The target is a DNA-binding transcriptional regulator of the MarR family from Pseudovibrio, and the sequence used may represent one domain of it. Its binding site comprised a short loop and parts of the surrounding helices.

Target sequence: MSVSKESVSLWIALNRVQKTIYTEIESTFKAERFPPLSWYDILWELENAPDGLRQFELEDRVLFQQANLSRVIQSLAKAALVESKPAPKDKRGKTLYITEKGKDLRAQMWQTYERMLIEKLDTKVSADNATQLAEALKTLL

The starting design was a helical minibinder of 76 residues: SDEDLFFKLFKAYHDLIKKARAEGKEPLGPPEEAAALFDAAFRANERGDSESAVEFMKKAIASEFGEEILEEILSQ

A model of the two together, with the target as the first chain:
């Protein structure tokens, strides 16, 4: 076996933790009748890019991969959470922006999301250990 | 369109949930069933099946708030 057992174990742990926490947050959003995490992810990235993002830029930024990002963006626009405008350099392209309604919904969802992160991380991992783990994981990017 | 109706129903449902929780009101049906229908509605919408998305959302609202409330939303 050319790959170490330790690397395989790390790979499995990363996937198990991510899947478990993601699934529990989604279930909690569902119970509160919030939209899915995929909507939060997009709203957050647009809120942190006040000059707007093209779809391909948004796709590079989102934390969670979407099977059909274009359809999720369309849904957000229909809900008046996101708007699109002609791109400054390419009038055929679209630049995406979060709306005030989008910011409000994101902020409401953050209250639940933050509570879940406290429950899943803060209660189980010290701030110092969380920092060390995050730094170690960043070396893999 | 079914897609437009889905978002109308979603917005109304979210507003109803916010209002009911602010007032401390109890749901008419089991919240777990409504949550599952709500989730099914969004999954259908993500795959482009707007007709199913609308039907799941209608069932979720009716399950949690009753047919009369659903009818009021649809009449607007």
């Amino acid at each position: 076996m050319s790959v170490s057992k330790e690397s395989v174990s790390l790979w499995i742990a990363l996937n198990r933790v991510q899947k478990t926490i993601y699934t529990e947050i989604e279930s909690t959003f569902k119970a509160e009748r919030f939209p899915p995490l995929s909507w939060y992810d997009i709203l957050w990235e647009l809120e942190n890019a006040p000059d707007g993002l093209r779809q391909f830029e948004l796709e590079d930024r989102v934390l969670f991969q979407q099977a059909n990002l274009s359809r999720v963006i369309q849904s957000l626009a229909k809900a008046a959470l996101v708007e699109s405008k002609p791109a400054p350099k390419d009038k055929r392209g679209k630049t995406l922006y979060i709306t005030e309604k989008g910011k409000d919904l994101r902020a409401q969802m953050w209250q639940t999301y933050e509570r879940m992160l406290i429950e899943k991380l803060d209660t189980k991992v010290s701030a110092d250990n969380a920092t060390q783990l995050a730094e170690a994981l960043k070396t893999l990017l | 369109s079914d897609e437009d109706l889905f978002f109308k129903l979603f917005k109304a449902y979210h507003d109803l949930i916010k209002k009911a929780r602010a007032e401390g009101k109890e749901p008419l049906g089991p919240p777990e069933e409504a949550a599952a229908l709500f989730d099914a509605a969004f999954r259908a919408n993500e795959r482009g099946d707007s007709e199913s998305a609308v039907e799941f959302m209608k069932k979720a609202i009716a399950s949690e708030f009753g047919e009369e409330i659903l009818e009021e939303i649809l009449s607007q």

Every structure and every effect on binding described here came from computation, not from an experiment.

In the starting model, the binder's first helix laid Phe7 and Phe10 against target Trp39 and its neighbours. Its second helix set Phe38 and Phe42 along the target loop from Arg33 to Pro36, and its third reached target Arg33 through Glu64. Each step was made on the best design so far and compared with it, and only improvements were carried forward.

## Step 1: K11Q

Lys11, in the binder's first helix, only grazed target Lys101. With K11Q, predicted binding improved greatly, and the substitution was kept. Gln11 rested against target Ala79 and hydrogen-bonded to its backbone. Binder Phe10 also reached Ala79, although some contacts with the target loop were lost. A neutral polar side chain probably suited the surroundings of Lys101 better than another positive charge.

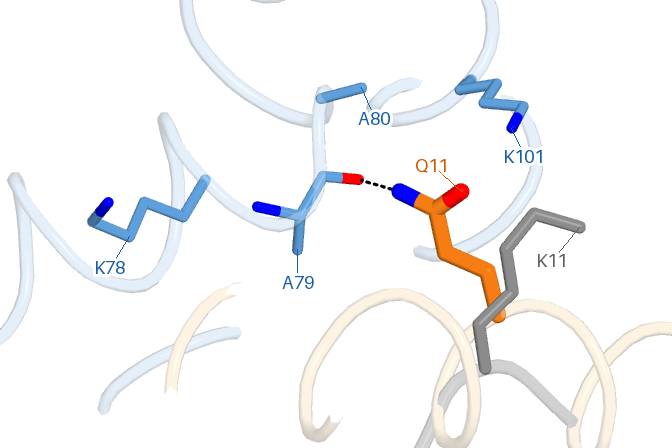
K11Q, with the old side chain in gray, the new one in orange, and target Lys78, Ala79, Ala80 and Lys101 in blue. Here and below, any dashes link polar atoms that lie close in one sampled model; the text goes by what most predictions agree on, which may be fewer bonds.

## Step 2: E32P/E46D/G48E

In the binder's second helix, Glu32 had no lasting contact and Glu46 brushed target Pro36 and Arg71, while Gly48 in the following loop just reached Arg71. With E32P/E46D/G48E, the modelled association seemed to hold, and the set was not kept. Glu48 lay against target Arg71 and binder Pro30 met target Arg33, but these contacts apparently added little.

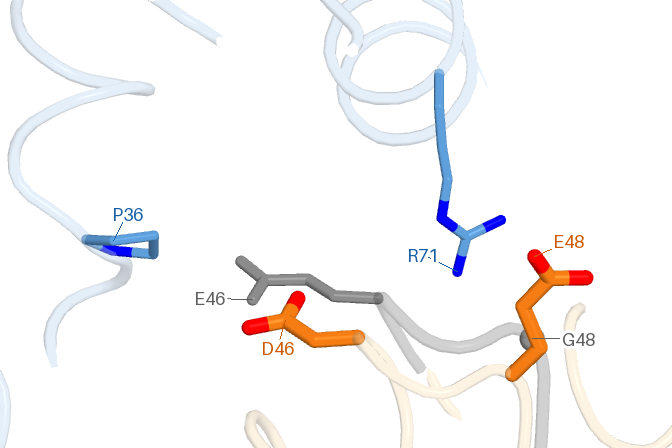
E46D/G48E beside target Pro36 and Arg71.

## Step 3: E32P

This step changed only binder Glu32, which had no steady partner on the target. If E32P were made, binding would be expected to stay about the same. Proline made no contact either, which may explain the tolerance. Binder Pro30 again met target Arg33, so E32P alone sufficed for that contact.

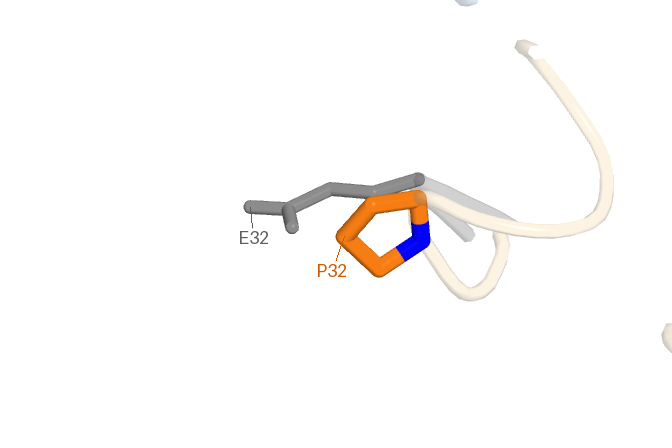
E32P, with no target residue near enough to be drawn.

## Step 4: F7Y/E64K

Binder Phe7 sat against target Trp39, Ser75, Lys78 and Ala79, and binder Glu64 formed a salt bridge with target Arg33. Relative to the best design so far, predicted binding deteriorated sharply with F7Y/E64K. The binder could no longer be placed reliably. An added hydroxyl may have fitted poorly at position 7, or lysine may have repelled Arg33, but the two effects could not be separated.

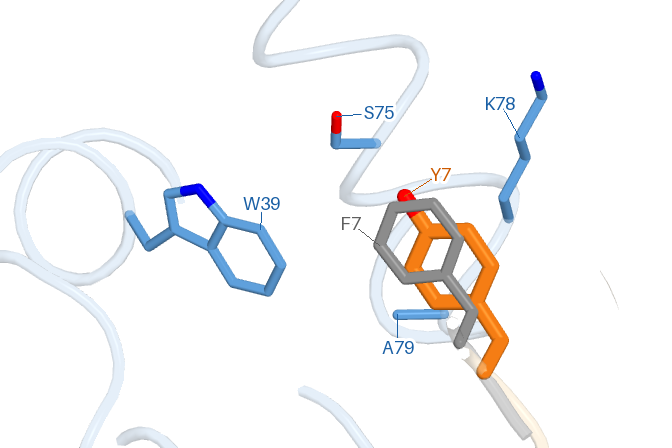
F7Y with target Trp39, Ser75, Lys78 and Ala79.

## Step 5: F7Y/F38L/E46R

Binder Phe7 occupied the patch around target Lys78, Phe38 covered target Arg33 and Phe34, and Glu46 skimmed target Pro36 and Arg71. With F7Y/F38L/E46R, the computed association seemed to deteriorate severely, again without a trustworthy arrangement of the complex. Suspicion fell on F7Y, shared with the previous step, although losing the ring at position 38 or bringing a positive charge near Arg71 could also have mattered.

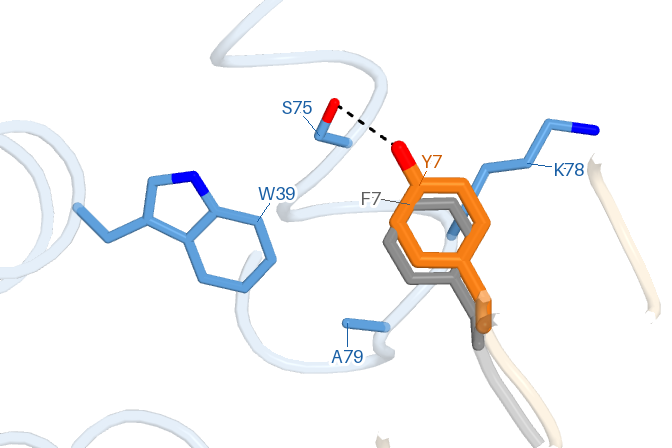
F7Y beside target Trp39, Ser75, Lys78 and Ala79.

## Step 6: R43K

Arg43, in the binder's second helix, made no persistent contact with the target. If R43K were made, binding would probably be unaffected, according to the model. Lys43 came near the like charge of target Lys30, but any repulsion appeared small, perhaps because both side chains were flexible.

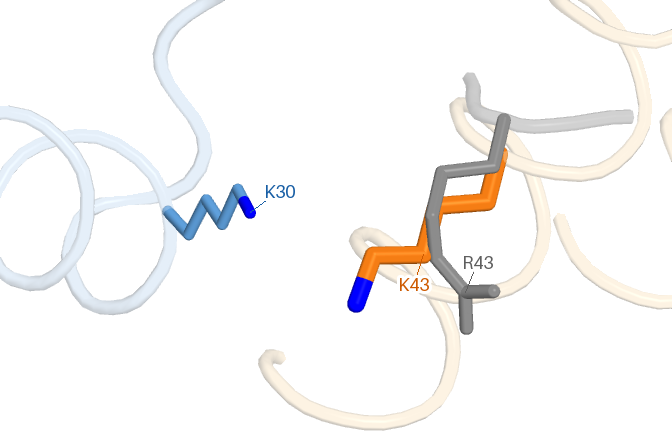
R43K near target Lys30.

## Step 7: H14N/F38L

Binder His14 touched target Leu105 and hydrogen-bonded to Gln108, while binder Phe38 lay over target Arg33 and Phe34. Predicted binding deteriorated greatly with H14N/F38L. Asn14 scarcely reached Leu105 and lacked the hydrogen bond, and Leu38 held Arg33 but lost Phe34. A flat ring may have covered the loop better than branched leucine, though neither substitution was tested alone.

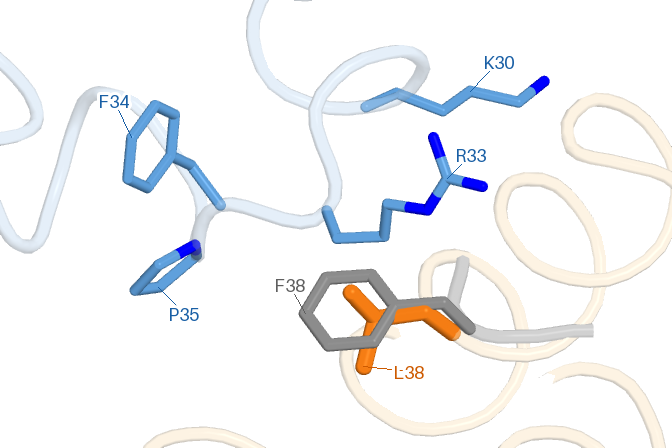
F38L with target Lys30, Arg33, Phe34 and Pro35.

## Step 8: S50L

Ser50, in the binder's third helix, had no stable contact with the target. With S50L, the modelled association seemed to deteriorate severely. Leucine had no target partner either. Elsewhere the binder lost packing against target Ala31 and Ala79 and gained contacts with Arg33 and Phe34, shifts that did not clearly explain so large a loss.

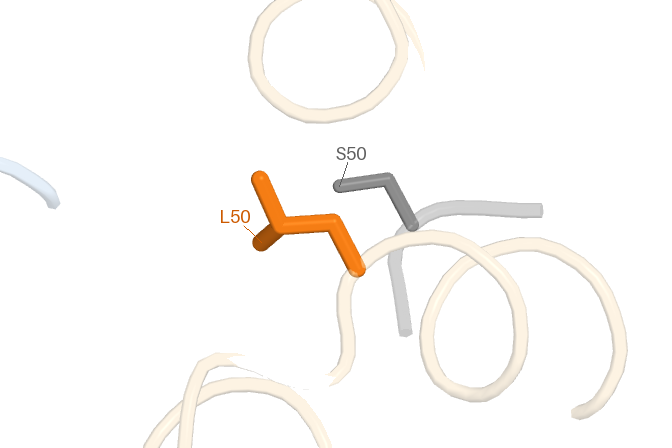
S50L, with no target residue within drawing range.

## Step 9: E26S/F42M/E46D

Glu26, in a binder loop, had no target partner. Binder Phe42 lay against target Pro35, Pro36 and Trp39, and binder Glu46 grazed Pro36 and Arg71. If E26S/F42M/E46D were made, binding would be expected to improve, so all three were carried forward.

Met42 retained Pro35 and Trp39, and the backbone of Asp46 hydrogen-bonded to Arg71. Binder Tyr13 and Asn45 regained hydrogen bonds to target Arg33 and Ser75, respectively. Flexible methionine may have let the helices settle more favorably, but the gain belonged to the set as a whole.

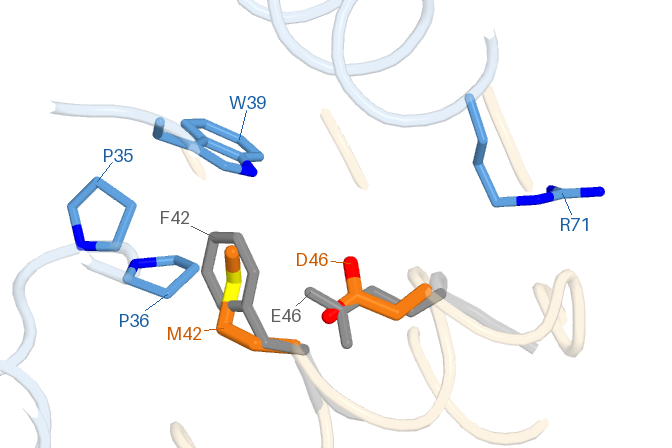
F42M/E46D with target Pro35, Pro36, Trp39 and Arg71.

## Step 10: A34E

Ala34, in the binder's second helix, lightly touched target Arg33. Relative to the best design so far, predicted binding deteriorated with A34E. Glutamate made the same marginal contact and formed no salt bridge despite its opposite charge. The contacts left the loss unexplained.

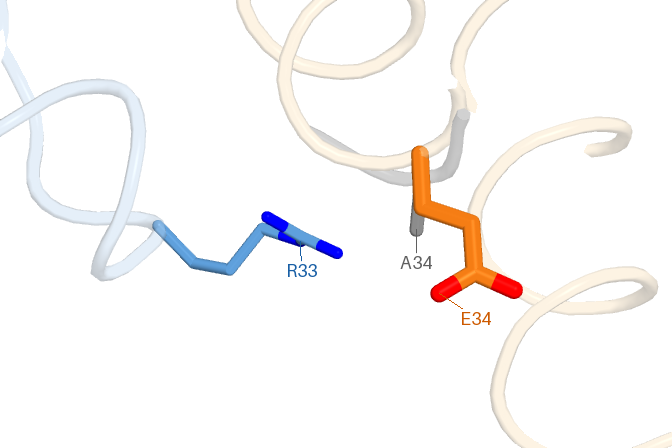
A34E next to target Arg33.

## Step 11: I17D

Ile17, in the binder's first helix, leaned on target Arg33. With I17D, the computed association seemed to weaken greatly. Asp17 kept that contact and added a salt bridge, but binder Tyr13 and Arg21 lost hydrogen bonds to target Arg33 and Glu32, and binder Lys18 left target Gln108. The new charge pair probably could not repay those losses and the cost of stripping water from a carboxylate.

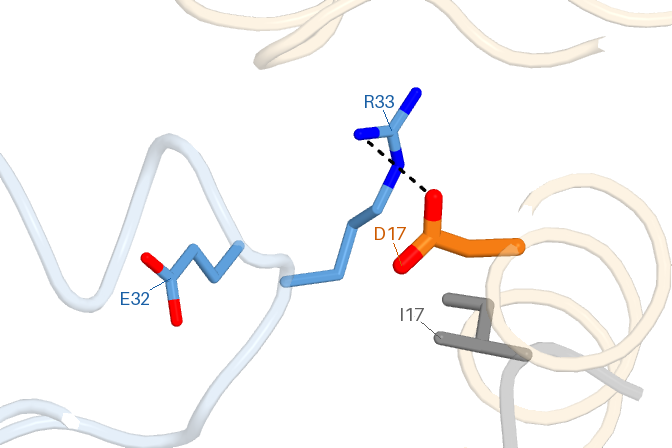
I17D with target Glu32 and Arg33.

## Step 12: F7K/Q11W/K18W

Along the binder's first helix, Phe7 contacted target Ser75, Lys78 and Ala79, and Gln11 bonded to the Ala79 backbone. Binder Lys18 formed a salt bridge with target Asp104 and touched Gln108. If F7K/Q11W/K18W were made, binding would be expected to suffer.

Trp11 kept the backbone bond and reached target Leu81 and Lys101, and Trp18 moved to target Phe34. Lys7, however, hardly engaged its patch, and salt bridges to target Lys30, Lys78 and Asp104 disappeared. Together these losses seemed to outweigh the added packing.

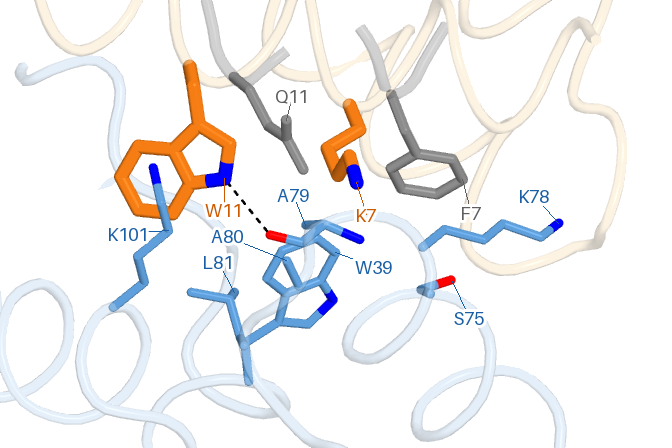
F7K/Q11W among target residues including Ser75, Lys78, Ala79, Leu81 and Lys101.

## Step 13: F7L

Here binder Phe7, which spanned target Ser75, Lys78 and Ala79, was changed alone. Predicted binding deteriorated sharply with F7L. Leucine retained only Lys78, and a new salt bridge from binder Glu3 to target Arg71 did not compensate. The patch apparently needed the broad face of the ring as well as its hydrophobicity.

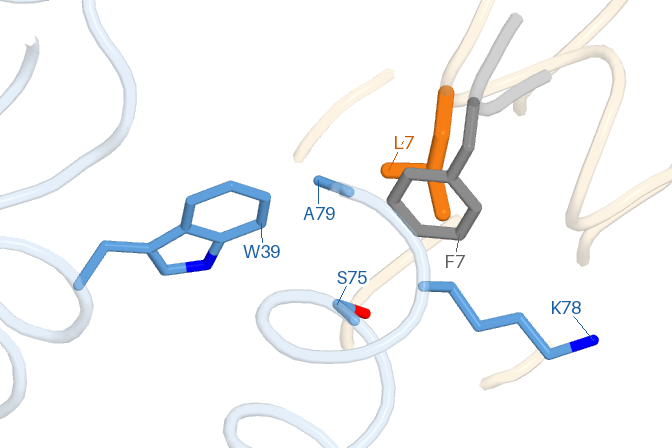
F7L with target Trp39, Ser75, Lys78 and Ala79.

## Step 14: F7D/F10Y

Binder Phe7 covered the same patch, and Phe10, a helical turn away, rested on target Trp39 and Ala79. With F7D/F10Y, the modelled association seemed to deteriorate greatly. Tyr10 preserved both contacts, while Asp7 touched target Lys78, formed a salt bridge with Arg71 and hydrogen-bonded to Ser75. Given the F7L result, the missing ring was the likelier cause, though F10Y could have contributed.

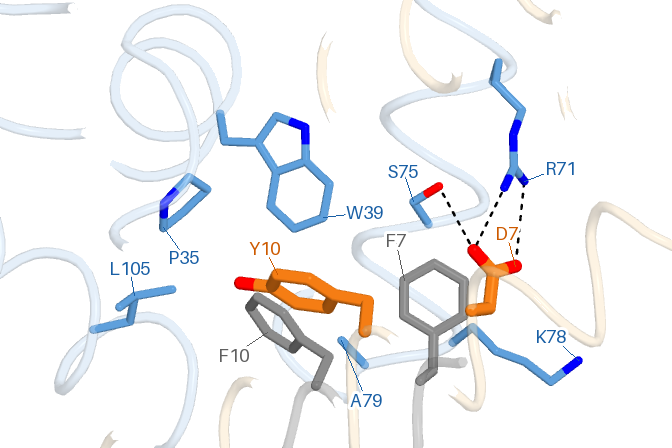
F7D/F10Y among target residues including Trp39, Arg71, Ser75, Lys78 and Ala79.

## Step 15: P30A

Pro30, in the loop before the binder's second helix, lay against target Ala31 and Arg33. If P30A were made, predicted binding would be essentially untouched. Ala30 lost those contacts, but the backbone of binder Pro31 bonded to Arg33, and binder Glu3 and Gln11 engaged target Arg71 and Lys101. These gains may have balanced the loss.

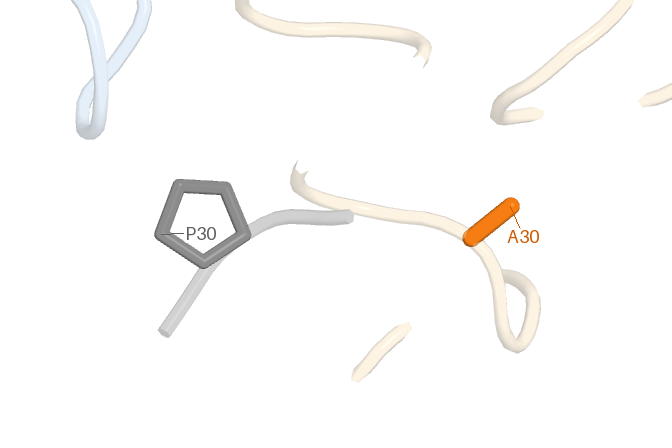
P30A, with the old binder laid onto the new pose and no target residue close enough to show.

## Step 16: F38H/D46E

Binder Phe38 covered target Arg33 and Phe34, and the backbone of binder Asp46 bonded to target Arg71. With F38H/D46E, predicted binding persisted about unchanged, and the pair was not kept. His38 retained both contacts and added a hydrogen bond to the Arg33 backbone, while binder Tyr13 lost its bond to that residue. Histidine probably supplied the flat ring that leucine had lacked, and Glu46 preserved the backbone bond.

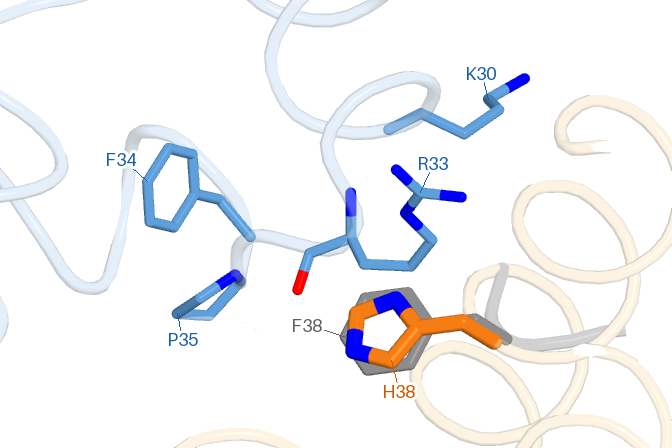
F38H with target Lys30, Arg33, Phe34 and Pro35.

## Step 17: E64D

Glu64, in the binder's third helix, formed a salt bridge with target Arg33. With E64D, the computed association seemed to improve, and the substitution was kept. Asp64 maintained the bridge, the backbone of binder Pro31 gained a hydrogen bond to Arg33, and binder Ala35 met target Lys30. The shorter acid may have held the arginine where other binder groups could engage it better.

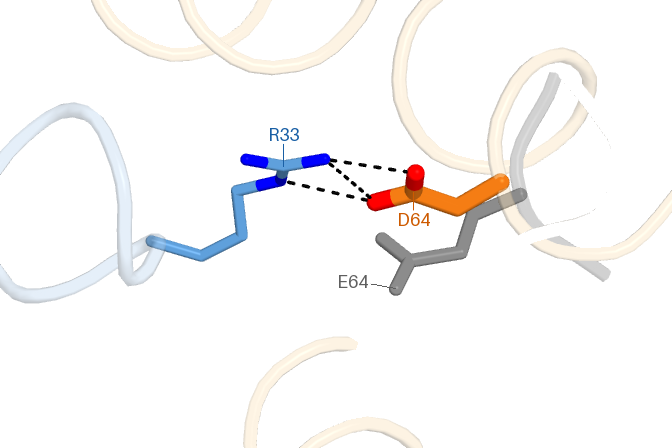
E64D beside target Arg33.

## Step 18: Q11S/H14S

Binder Gln11 hydrogen-bonded to the backbone of target Ala79, and binder His14 to target Gln108. If Q11S/H14S were made, binding would be expected to improve, so the pair was carried forward. Ser11 bonded to target Lys101 instead, and Ser14 had no steady partner. Smaller side chains may have eased the fit of the first helix, but the contacts did not show which substitution helped.

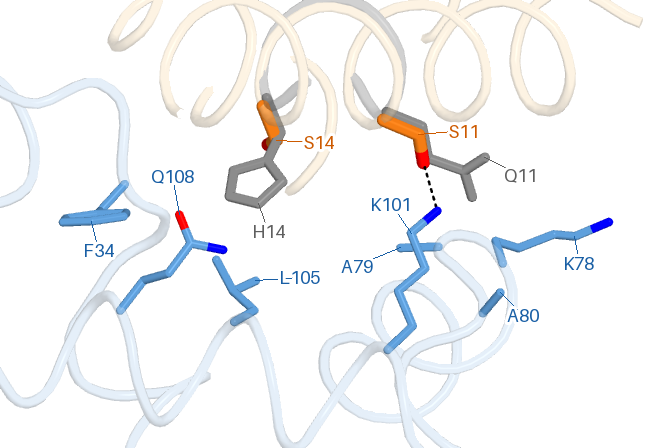
Q11S/H14S among target residues including Phe34, Ala79, Lys101, Leu105 and Gln108.

## Step 19: R21K

Arg21, in the binder's first helix, lay against target Glu32 and hydrogen-bonded to its backbone. Relative to the best design so far, predicted binding remained about the same with R21K, and arginine stayed. Lys21 formed a salt bridge with Glu32, while binder Glu3 lost contact with target Lys78, in what appeared to be an even exchange.

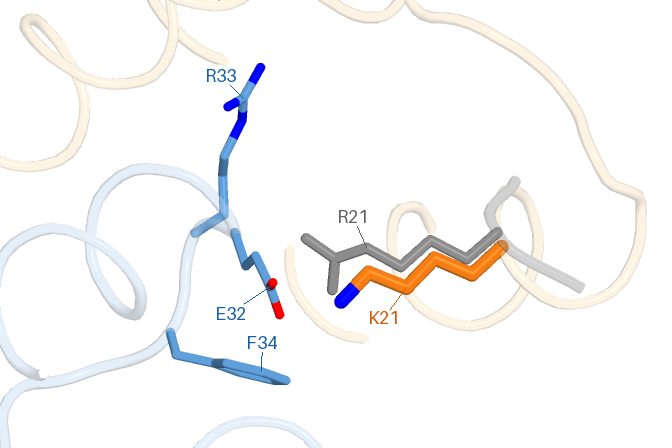
R21K with target Glu32, Arg33 and Phe34.

## What the predictions favored

The best design overall came from step 18 and carried K11S/H14S/E26S/F42M/E46D/E64D relative to the start. Its predicted binding was far better than that of the starting design, and its interface was modelled with confidence.

Final sequence: SDEDLFFKLFSAYSDLIKKARAEGKSPLGPPEEAAALFDAAMRANDRGDSESAVEFMKKAIASDFGEEILEEILSQ

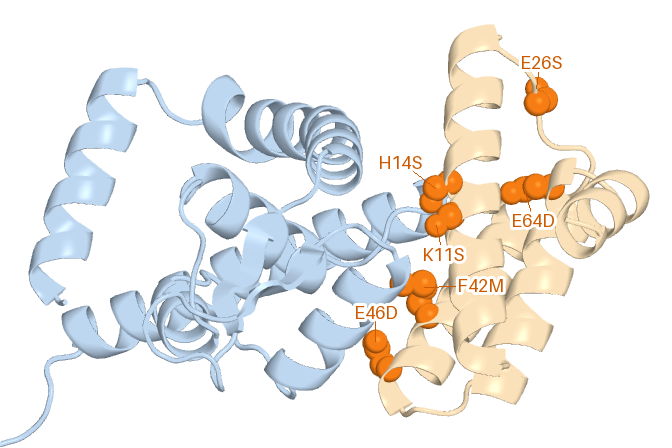
The whole final complex, with the target in pale blue, the binder in pale orange and side chains that differ from the start as orange spheres.

The predictions favored a binder that covered the target's nonpolar surfaces and surrounded its Arg33. Binder position 7 did best with phenylalanine across target Ser75, Lys78 and Ala79, while binder Phe10 and Met42 supplied hydrophobic packing against target Pro35 and Trp39. Around target Arg33, the preferred binder residues were nonpolar isoleucine at 17, a flat ring (phenylalanine or histidine) at 38 and an acid at 64, with aspartate ahead of glutamate. Binder Tyr13 and the Pro31 backbone added hydrogen bonds there.

Near target Lys101, the models favored a neutral polar residue at binder position 11, with serines at 11 and 14 the best combination tried. Binder Asp4, Lys18 and Asp39 provided salt bridges to target Lys78, Asp104 and Lys30, although none was tested alone.

The predictions argued against replacing binder Phe7, placing an acid at 17 or 34, or placing leucine at 50. Leucine at 38 and lysine at 64 were also suspect, though seen only alongside other substitutions. Above all, they disfavored trading a well-packed nonpolar side chain for a charged one, even when a new salt bridge formed.